The nanobody in this story covers a mixed patch of its target: a greasy, tyrosine-rich face of β-strands, a neighboring helix edge lined with asparagine and glutamine, and a loop leading to an acidic residue. The target is a putative beta-lactamase-inhibitor-like, PepSY-like domain-containing protein from Flavobacteriaceae. Both the structures and the binding outcomes below were computed, not measured in a lab.

Target sequence: MKNKKLATVALTVLGAFTVFAQDINPNDVPVNLKQNFKQNYPQASDIEWEMNGQAYKVEFDANRQEYEIWYATDGNITKTEQEMTEADLPQTIKTVIADNYLGYKVDSVEKTIENGDITYKVELEKGWNDEKEVVFDENGKVLSEIID

Starting nanobody: QVQLQESGGGLVMTGGSLRLSCAVSGRTSSVGAVAWFRQAPGKEREFVSGMVLLVGATYSADSVKDRFTISRDKTKNTVYLQMNSLKPEDTAVYYCAARRWTKNKPYQDEENLDYWGQGTQVTVSS

Modelled complex:
Amino acid sequence: MKNKKLATVALTVLGAFTVFAQDINPNDVPVNLKQNFKQNYPQASDIEWEMNGQAYKVEFDANRQEYEIWYATDGNITKTEQEMTEADLPQTIKTVIADNYLGYKVDSVEKTIENGDITYKVELEKGWNDEKEVVFDENGKVLSEIID
Amino acid sequence: QVQLQESGGGLVMTGGSLRLSCAVSGRTSSVGAVAWFRQAPGKEREFVSGMVLLVGATYSADSVKDRFTISRDKTKNTVYLQMNSLKPEDTAVYYCAARRWTKNKPYQDEENLDYWGQGTQVTVSS
Repeated sequence: MKNKKLATVALTVLGAFTVFAQDINPNDVPVNLKQNFKQNYPQASDIEWEMNGQAYKVEFDANRQEYEIWYATDGNITKTEQEMTEADLPQTIKTVIADNYLGYKVDSVEKTIENGDITYKVELEKGWNDEKEVVFDENGKVLSEIID
Repeated sequence: QVQLQESGGGLVMTGGSLRLSCAVSGRTSSVGAVAWFRQAPGKEREFVSGMVLLVGATYSADSVKDRFTISRDKTKNTVYLQMNSLKPEDTAVYYCAARRWTKNKPYQDEENLDYWGQGTQVTVSS
């Protein structure tokens, strides 16, 4: 599993389904895409390429964090995802969590950039059976909340 | 709609240091990489140092990699170029440039940069 945390979270919270891109042999990835990737991310490790329709996704580690980049058929980036910690959240989001989710702790954070919009998906838990998935915009506005 | 504003240039003696700043404003979420270029009198503009913002990965030209360091302050949307051990050969106009986050082409090639600052003069005297 290329992104076990993401797949597990999506399966549990969103009605138990996960959509995976198909793994591919690194030799099937266009050479210029791999070269541009290496040039942009020279210290990336655990690099795994996947095909999603006629497009590509790469998963990799850098700076002890896990990243995903989606490429369109023309080689341009359409989406990025980055796993991070509570410490990395914008202060405005930290404040909203502290004020409005009393007793919850942050289990995981995923930052997404798509269409120039930044969102943060935060997994919150209270005890062992109370979980929430809250999506924030970069200013701390709640865009969605899923209660588990 | 991204604007870049350089600052921090000036006159410095050989062996000295300067810190250039590139303030990024406008739709800052559309910027995926920031790079510094320079143009000395009578020469072509050349790449100096750059950063991919997703992970903070950096790359500097061989001629400066042991003396120049690129860094950023995310809270101020500002990228810095710390220039140490300056030499007369470093005299140039320094430009900040940015590549859109959707582009995957090398920021080392100036034709791949979408936004440019006006430049700041750095003069290193003997």

Residues are numbered sequentially along each chain. In the starting model, three binder loops shared the work. Arg27 and Ser29 in CDR1 met the target's Gly116, Asp117 and Ile118. Val52, Leu54 and Val55 in CDR2 lay against the strand face around the target's Tyr41 and Tyr67. CDR3 spread Trp101 over the stretches at Ile77–Lys79 and Ile113–Gly116, while Arg99, Asn104 and Pro106 reached the helix edge at Asn40 and Gln39.

## Leucine 54 to proline

The first design changed leucine 54 to proline, in the middle of CDR2. Leu54 nestled among the target's Tyr41, Tyr67, Ile69 and Thr80. This mutation was predicted to worsen binding by a large margin, so the incumbent stayed. The model could not place Pro54 with confidence. Proline is rigid and lacks leucine's long, flexible greasy chain, which probably cost the binder its fit here.

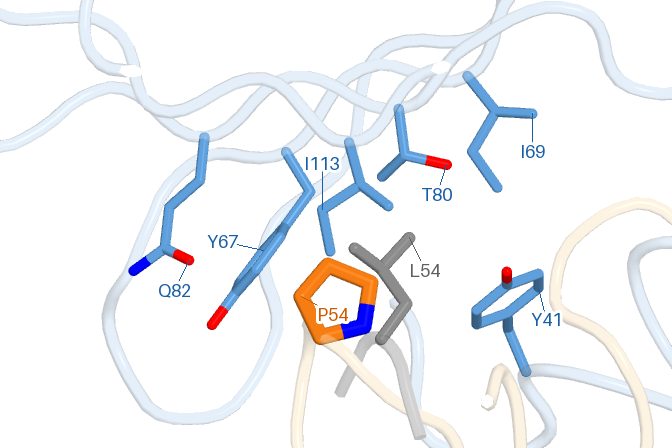
Leucine 54 to proline, with the old side chain in gray, the new one in orange and target residues including Tyr41, Tyr67, Ile69 and Thr80 in blue. These views use one predicted model apiece and draw its polar contacts as dashes; a bond that most other predictions lack is treated as absent in the text.

## Valine 55 to asparagine

Next came valine 55 to asparagine. Val55 touched the target's Tyr41, Phe60, Ala62 and Tyr67, and its backbone hydrogen-bonded to Asn63. With this mutation, the binder's predicted affinity for the target fell, and the incumbent stayed. Asn55 kept the backbone bond and both tyrosines but lost Phe60 and Ala62. A polar amide probably suits that greasy pocket less well than valine.

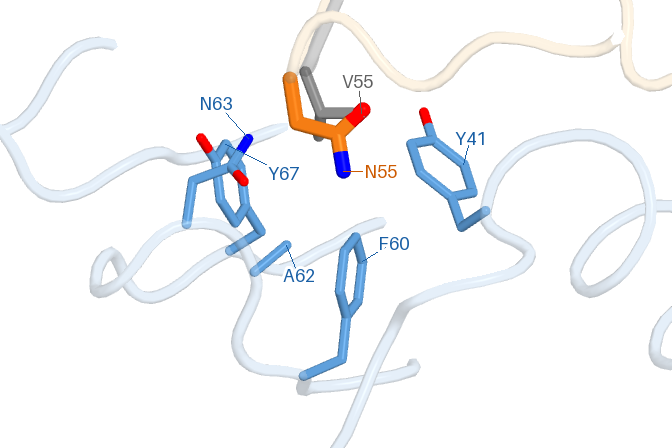
Valine 55 to asparagine, beside the target's Tyr41, Phe60, Ala62, Asn63 and Tyr67.

## Proline 106 to lysine

In CDR3, proline 106 became lysine. Pro106 rested on the target's Gln39. Set against the incumbent, the lysine variant's predicted affinity came out behind, and the mutation was dropped. Lys106 still rested on Gln39, so the contacts do not explain the drop.

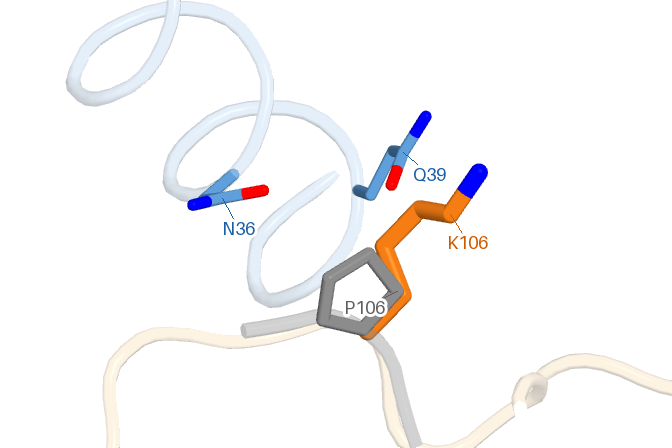
Proline 106 to lysine, near the target's Asn36 and Gln39.

## Serine 29 to leucine, valine 55 to methionine

Two mutations came together here. Ser29 hydrogen-bonded to the backbone of the target's Gly116 and touched Ile118; Val55 held the contacts described earlier. The pair was predicted to worsen binding, leaving the incumbent in place. Leu29 kept Ile118 but lost the bond to Gly116, as a side chain with no polar group must. Met55 kept its greasy neighbors but lost the backbone bond to Asn63, while the binder's Ala57 gained contact with the target's Pro42. Either lost bond could have mattered; the design cannot separate them.

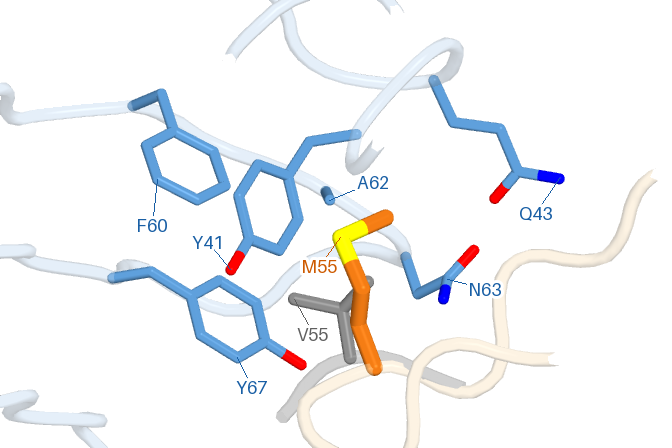
Valine 55 to methionine, among the target's Tyr41, Phe60, Ala62, Asn63 and Tyr67.

## Valine 52 to arginine

Valine 52 to arginine altered the start of the CDR2 patch, where Val52 lay against the target's Asn40 and Tyr41. The binder's predicted affinity dropped sharply, and the incumbent stayed. Arg52 had no reliable position in the model. A long, charged side chain was probably a poor replacement for a compact greasy one.

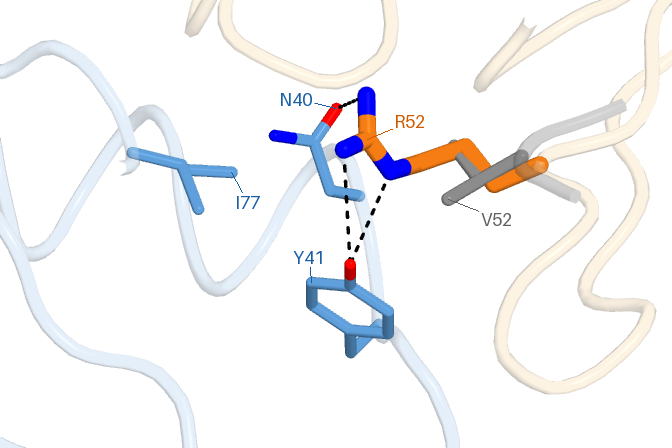
Valine 52 to arginine, close to the target's Asn40, Tyr41 and Ile77.

## Tryptophan 101 to tyrosine

Trp101 was the broadest contact in CDR3, spanning the target's Ile77, Thr78, Lys79, Ile113, Glu114, Asn115 and Gly116. Here it became tyrosine. Against the incumbent, the variant's predicted affinity came out about even, so the incumbent was kept. Tyr101 touched only Ile113 and Gly116 but hydrogen-bonded to the backbone of Asn115 and Gly116. The new polar bonds may have made up for the smaller ring's lost coverage.

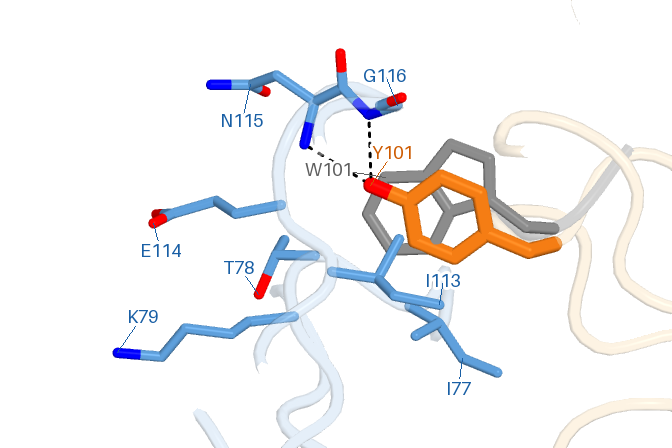
Tryptophan 101 to tyrosine, against the target's Ile77, Thr78, Lys79 and Ile113 to Gly116.

## Arginine 99 to lysine, proline 106 to glutamate

This design paired two CDR3 mutations. Arg99 hydrogen-bonded to the target's Asn40, and Pro106 rested on Gln39. Together the changes were predicted to weaken binding, and neither was carried forward. Lys99 found no lasting partner on the target, whereas Glu106 stayed on Gln39. Small gains appeared elsewhere, including a backbone bond from the binder's Asn104 to the target's Asn76. The lost Asn40 bond may have contributed, but the two effects cannot be untangled.

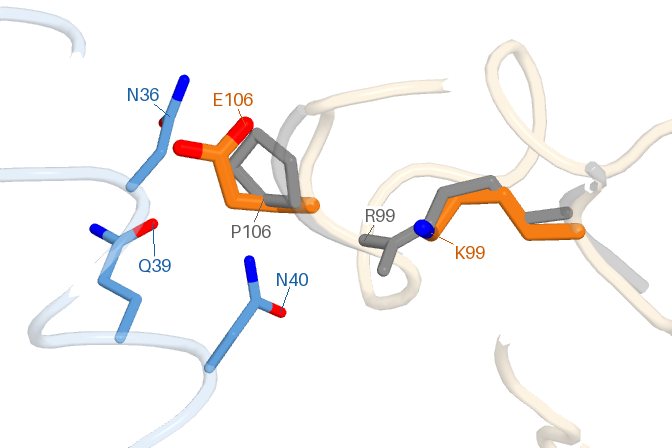
Arginine 99 to lysine and proline 106 to glutamate, near the target's Asn36, Gln39 and Asn40.

## Lysine 105 to leucine

Lysine 105 to leucine changed a CDR3 residue that only grazed the target's Asn36. The binder's predicted affinity rose, and Leu105 joined the incumbent. Leu105 grazed Asn36 just as lightly, so the contacts do not show where the gain came from.

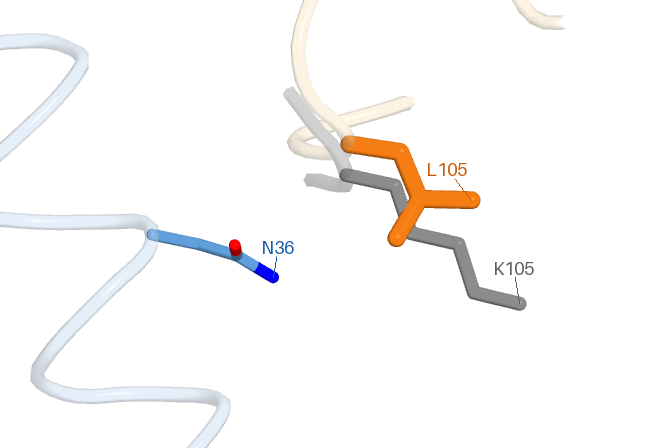
Lysine 105 to leucine, beside the target's Asn36.

## Arginine 27 to phenylalanine

In CDR1, arginine 27 became phenylalanine. Arg27 formed a salt bridge with the target's Asp117 and hydrogen-bonded to the backbone of Gly116. Compared with the incumbent, the phenylalanine variant was predicted to bind less well, and it was set aside. Phe27 made no lasting contact with the target. An uncharged ring cannot pair with an acid, which is the likely reason for the loss, although contacts at the binder's Asn104 shifted too.

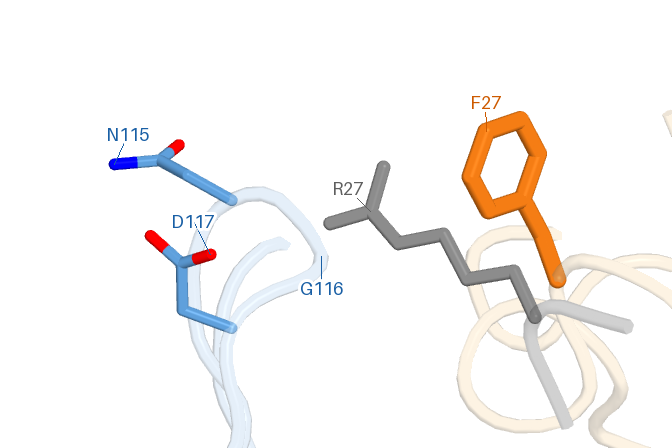
Arginine 27 to phenylalanine, facing the target's Asn115, Gly116 and Asp117.

## Arginine 100 to serine, asparagine 104 to glutamate

Two more CDR3 mutations arrived together. Arg100 had no lasting contact with the target. Asn104 touched the target's Asn36, with a backbone bond to Asn40 and a side-chain bond to the backbone of Gly75. The pair was predicted to improve binding, and both mutations were carried forward. Ser100 remained without a partner. Glu104 kept the backbone bond, hydrogen-bonded to the target's Tyr41 and Tyr71, and also touched Asn40 and Ile77. Those tyrosine bonds may account for the gain, though removing a positive charge at 100 could also have helped.

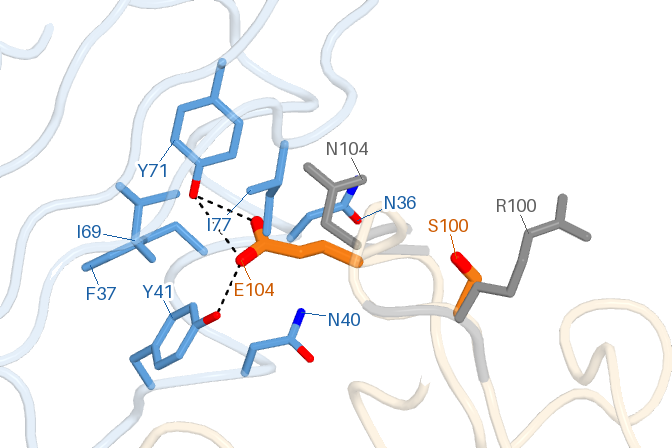
Arginine 100 to serine and asparagine 104 to glutamate, near the target's Asn40, Tyr41, Tyr71 and Ile77.

## Glutamate 104 to asparagine, proline 106 to glutamate

Here glutamate 104 returned to asparagine, giving up the contacts just described, while proline 106, now only skimming the target's Asn36 and Gln39, became glutamate. The binder's predicted affinity fell steeply, and the incumbent stayed. Asn104 bonded to the target's Asn36 and Asn40 and touched Tyr71 and Ile77, but lost its hydrogen bonds to the tyrosines. Glu106 settled on Gln39. The shorter side chain at 104 is a plausible culprit, not an isolated one.

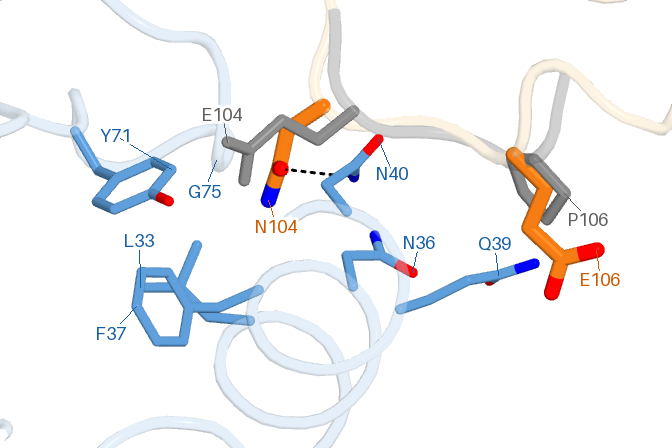
Glutamate 104 to asparagine and proline 106 to glutamate, around the target's Asn36, Gln39, Asn40 and Tyr71.

## Leucine 105 to isoleucine, proline 106 to isoleucine

Both neighbors became isoleucine. Leu105 and Pro106 each made only light contact with the target, at Asn36 and, for Pro106, also Gln39. The double variant's predicted affinity came out behind the incumbent's, and both mutations were dropped. This happened despite added contacts: Ile105 gained a backbone bond to Asn40, and Ile106 sat more firmly on Asn36 and Gln39. The binder's Glu104 also moved its backbone bond from Asn40 to Asn36. The contacts leave the result unexplained.

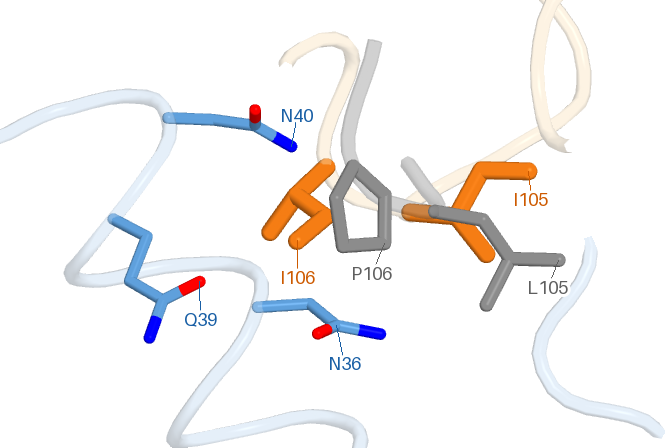
Leucine 105 and proline 106 to isoleucine, beside the target's Asn36, Gln39 and Asn40.

## Valine 52 to isoleucine

Valine 52 to isoleucine was a gentler change at the CDR2 position beside the target's Asn40 and Tyr41. It was nonetheless predicted to worsen binding greatly, and the incumbent stayed. Ile52 touched the same two residues. Elsewhere, the binder's Glu104 lost its bond to Tyr41 and gained one to Asn40, and Ala57 let go of Pro42. Nothing in these contacts clearly accounts for so large a drop.

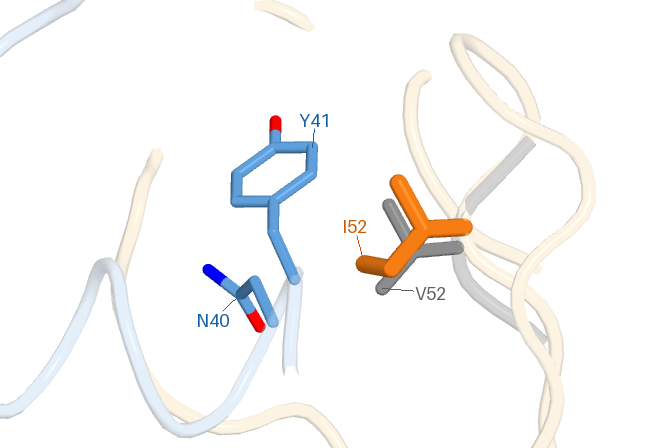
Valine 52 to isoleucine, against the target's Asn40 and Tyr41.

## Leucine 54 to phenylalanine

Leucine 54, still set among the target's Tyr41, Tyr67, Ile69 and Thr80, became phenylalanine. The binder's predicted affinity fell by a wide margin, so leucine stayed. Phe54 kept all four contacts and added Glu81 and Gln82, but the binder's Glu104 no longer touched Asn40 or Tyr41. The bulkier ring may have disturbed the surrounding fit.

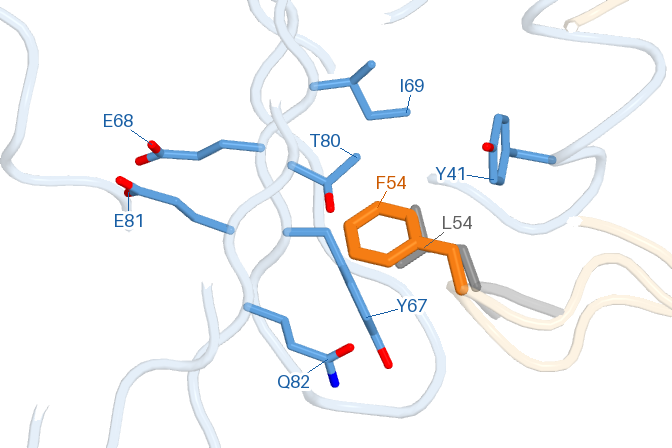
Leucine 54 to phenylalanine, near the target's Tyr41, Tyr67, Ile69, Thr80, Glu81 and Gln82.

## Valine 52 to isoleucine, valine 55 to threonine, arginine 99 to methionine

The last design combined three mutations. Val52 lay on the target's Asn40 and Tyr41; Val55 touched Tyr41, Phe60, Ala62 and Tyr67, with its backbone bonded to Asn63; Arg99 hydrogen-bonded to Asn40. Against the incumbent, the triple variant's predicted affinity came out ahead, and all three mutations were kept. Ile52 held the same contacts. Thr55 lost only Ala62 and kept the backbone bond, while Met99 had no lasting contact. Glu104 moved toward the target's Leu33 and Asn36. Since isoleucine 52 had done poorly alone, its companions probably mattered, but which one is unknown.

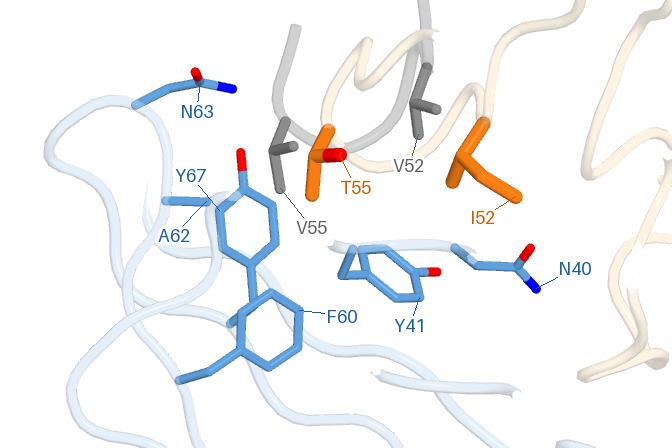
Valine 52 to isoleucine and valine 55 to threonine, among the target's Asn40, Tyr41, Phe60, Asn63 and Tyr67.

## The final design

This last variant was the best overall, with predicted binding far stronger than the start's. It carries isoleucine 52, threonine 55, methionine 99, serine 100, glutamate 104 and leucine 105.

Final nanobody: QVQLQESGGGLVMTGGSLRLSCAVSGRTSSVGAVAWFRQAPGKEREFVSGMILLTGATYSADSVKDRFTISRDKTKNTVYLQMNSLKPEDTAVYYCAAMSWTKELPYQDEENLDYWGQGTQVTVSS

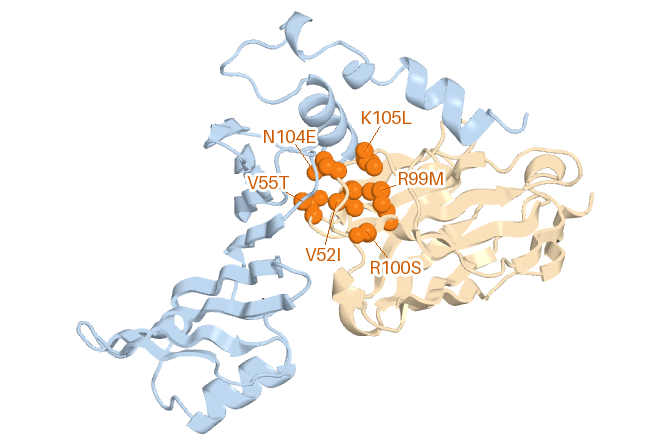
The whole final complex, with the target in pale blue, the binder in pale orange and the side chains that differ from the start as orange spheres.

## What this target wants from a binder

On the strand face, the predictions favor leucine at 54: both stiff proline and bulky phenylalanine did much worse. Position 55 favors a small side chain that keeps the backbone bond to the target's Asn63. Valine served well and threonine was accepted within a winning trio, while asparagine fell short. Position 52 needs care: arginine did badly, and isoleucine helped only in company.

At the loop, an arginine at 27 is favored to pair with the target's Asp117. Position 101 wants an aromatic, either tryptophan or tyrosine.

Along the helix edge, glutamate at 104 looks valuable for reaching the target's tyrosines and asparagines, though it was never tested alone. Leucine at 105 is favored over lysine. Proline at 106 is the safest choice: lysine lowered predicted binding alone, as did glutamate and isoleucine in combinations. Arginine 99's bond to Asn40 appears dispensable, at least in the final combination.

The broader lesson is to avoid judging a mutation by its contact count. Several variants kept or added contacts and were still predicted to bind less well.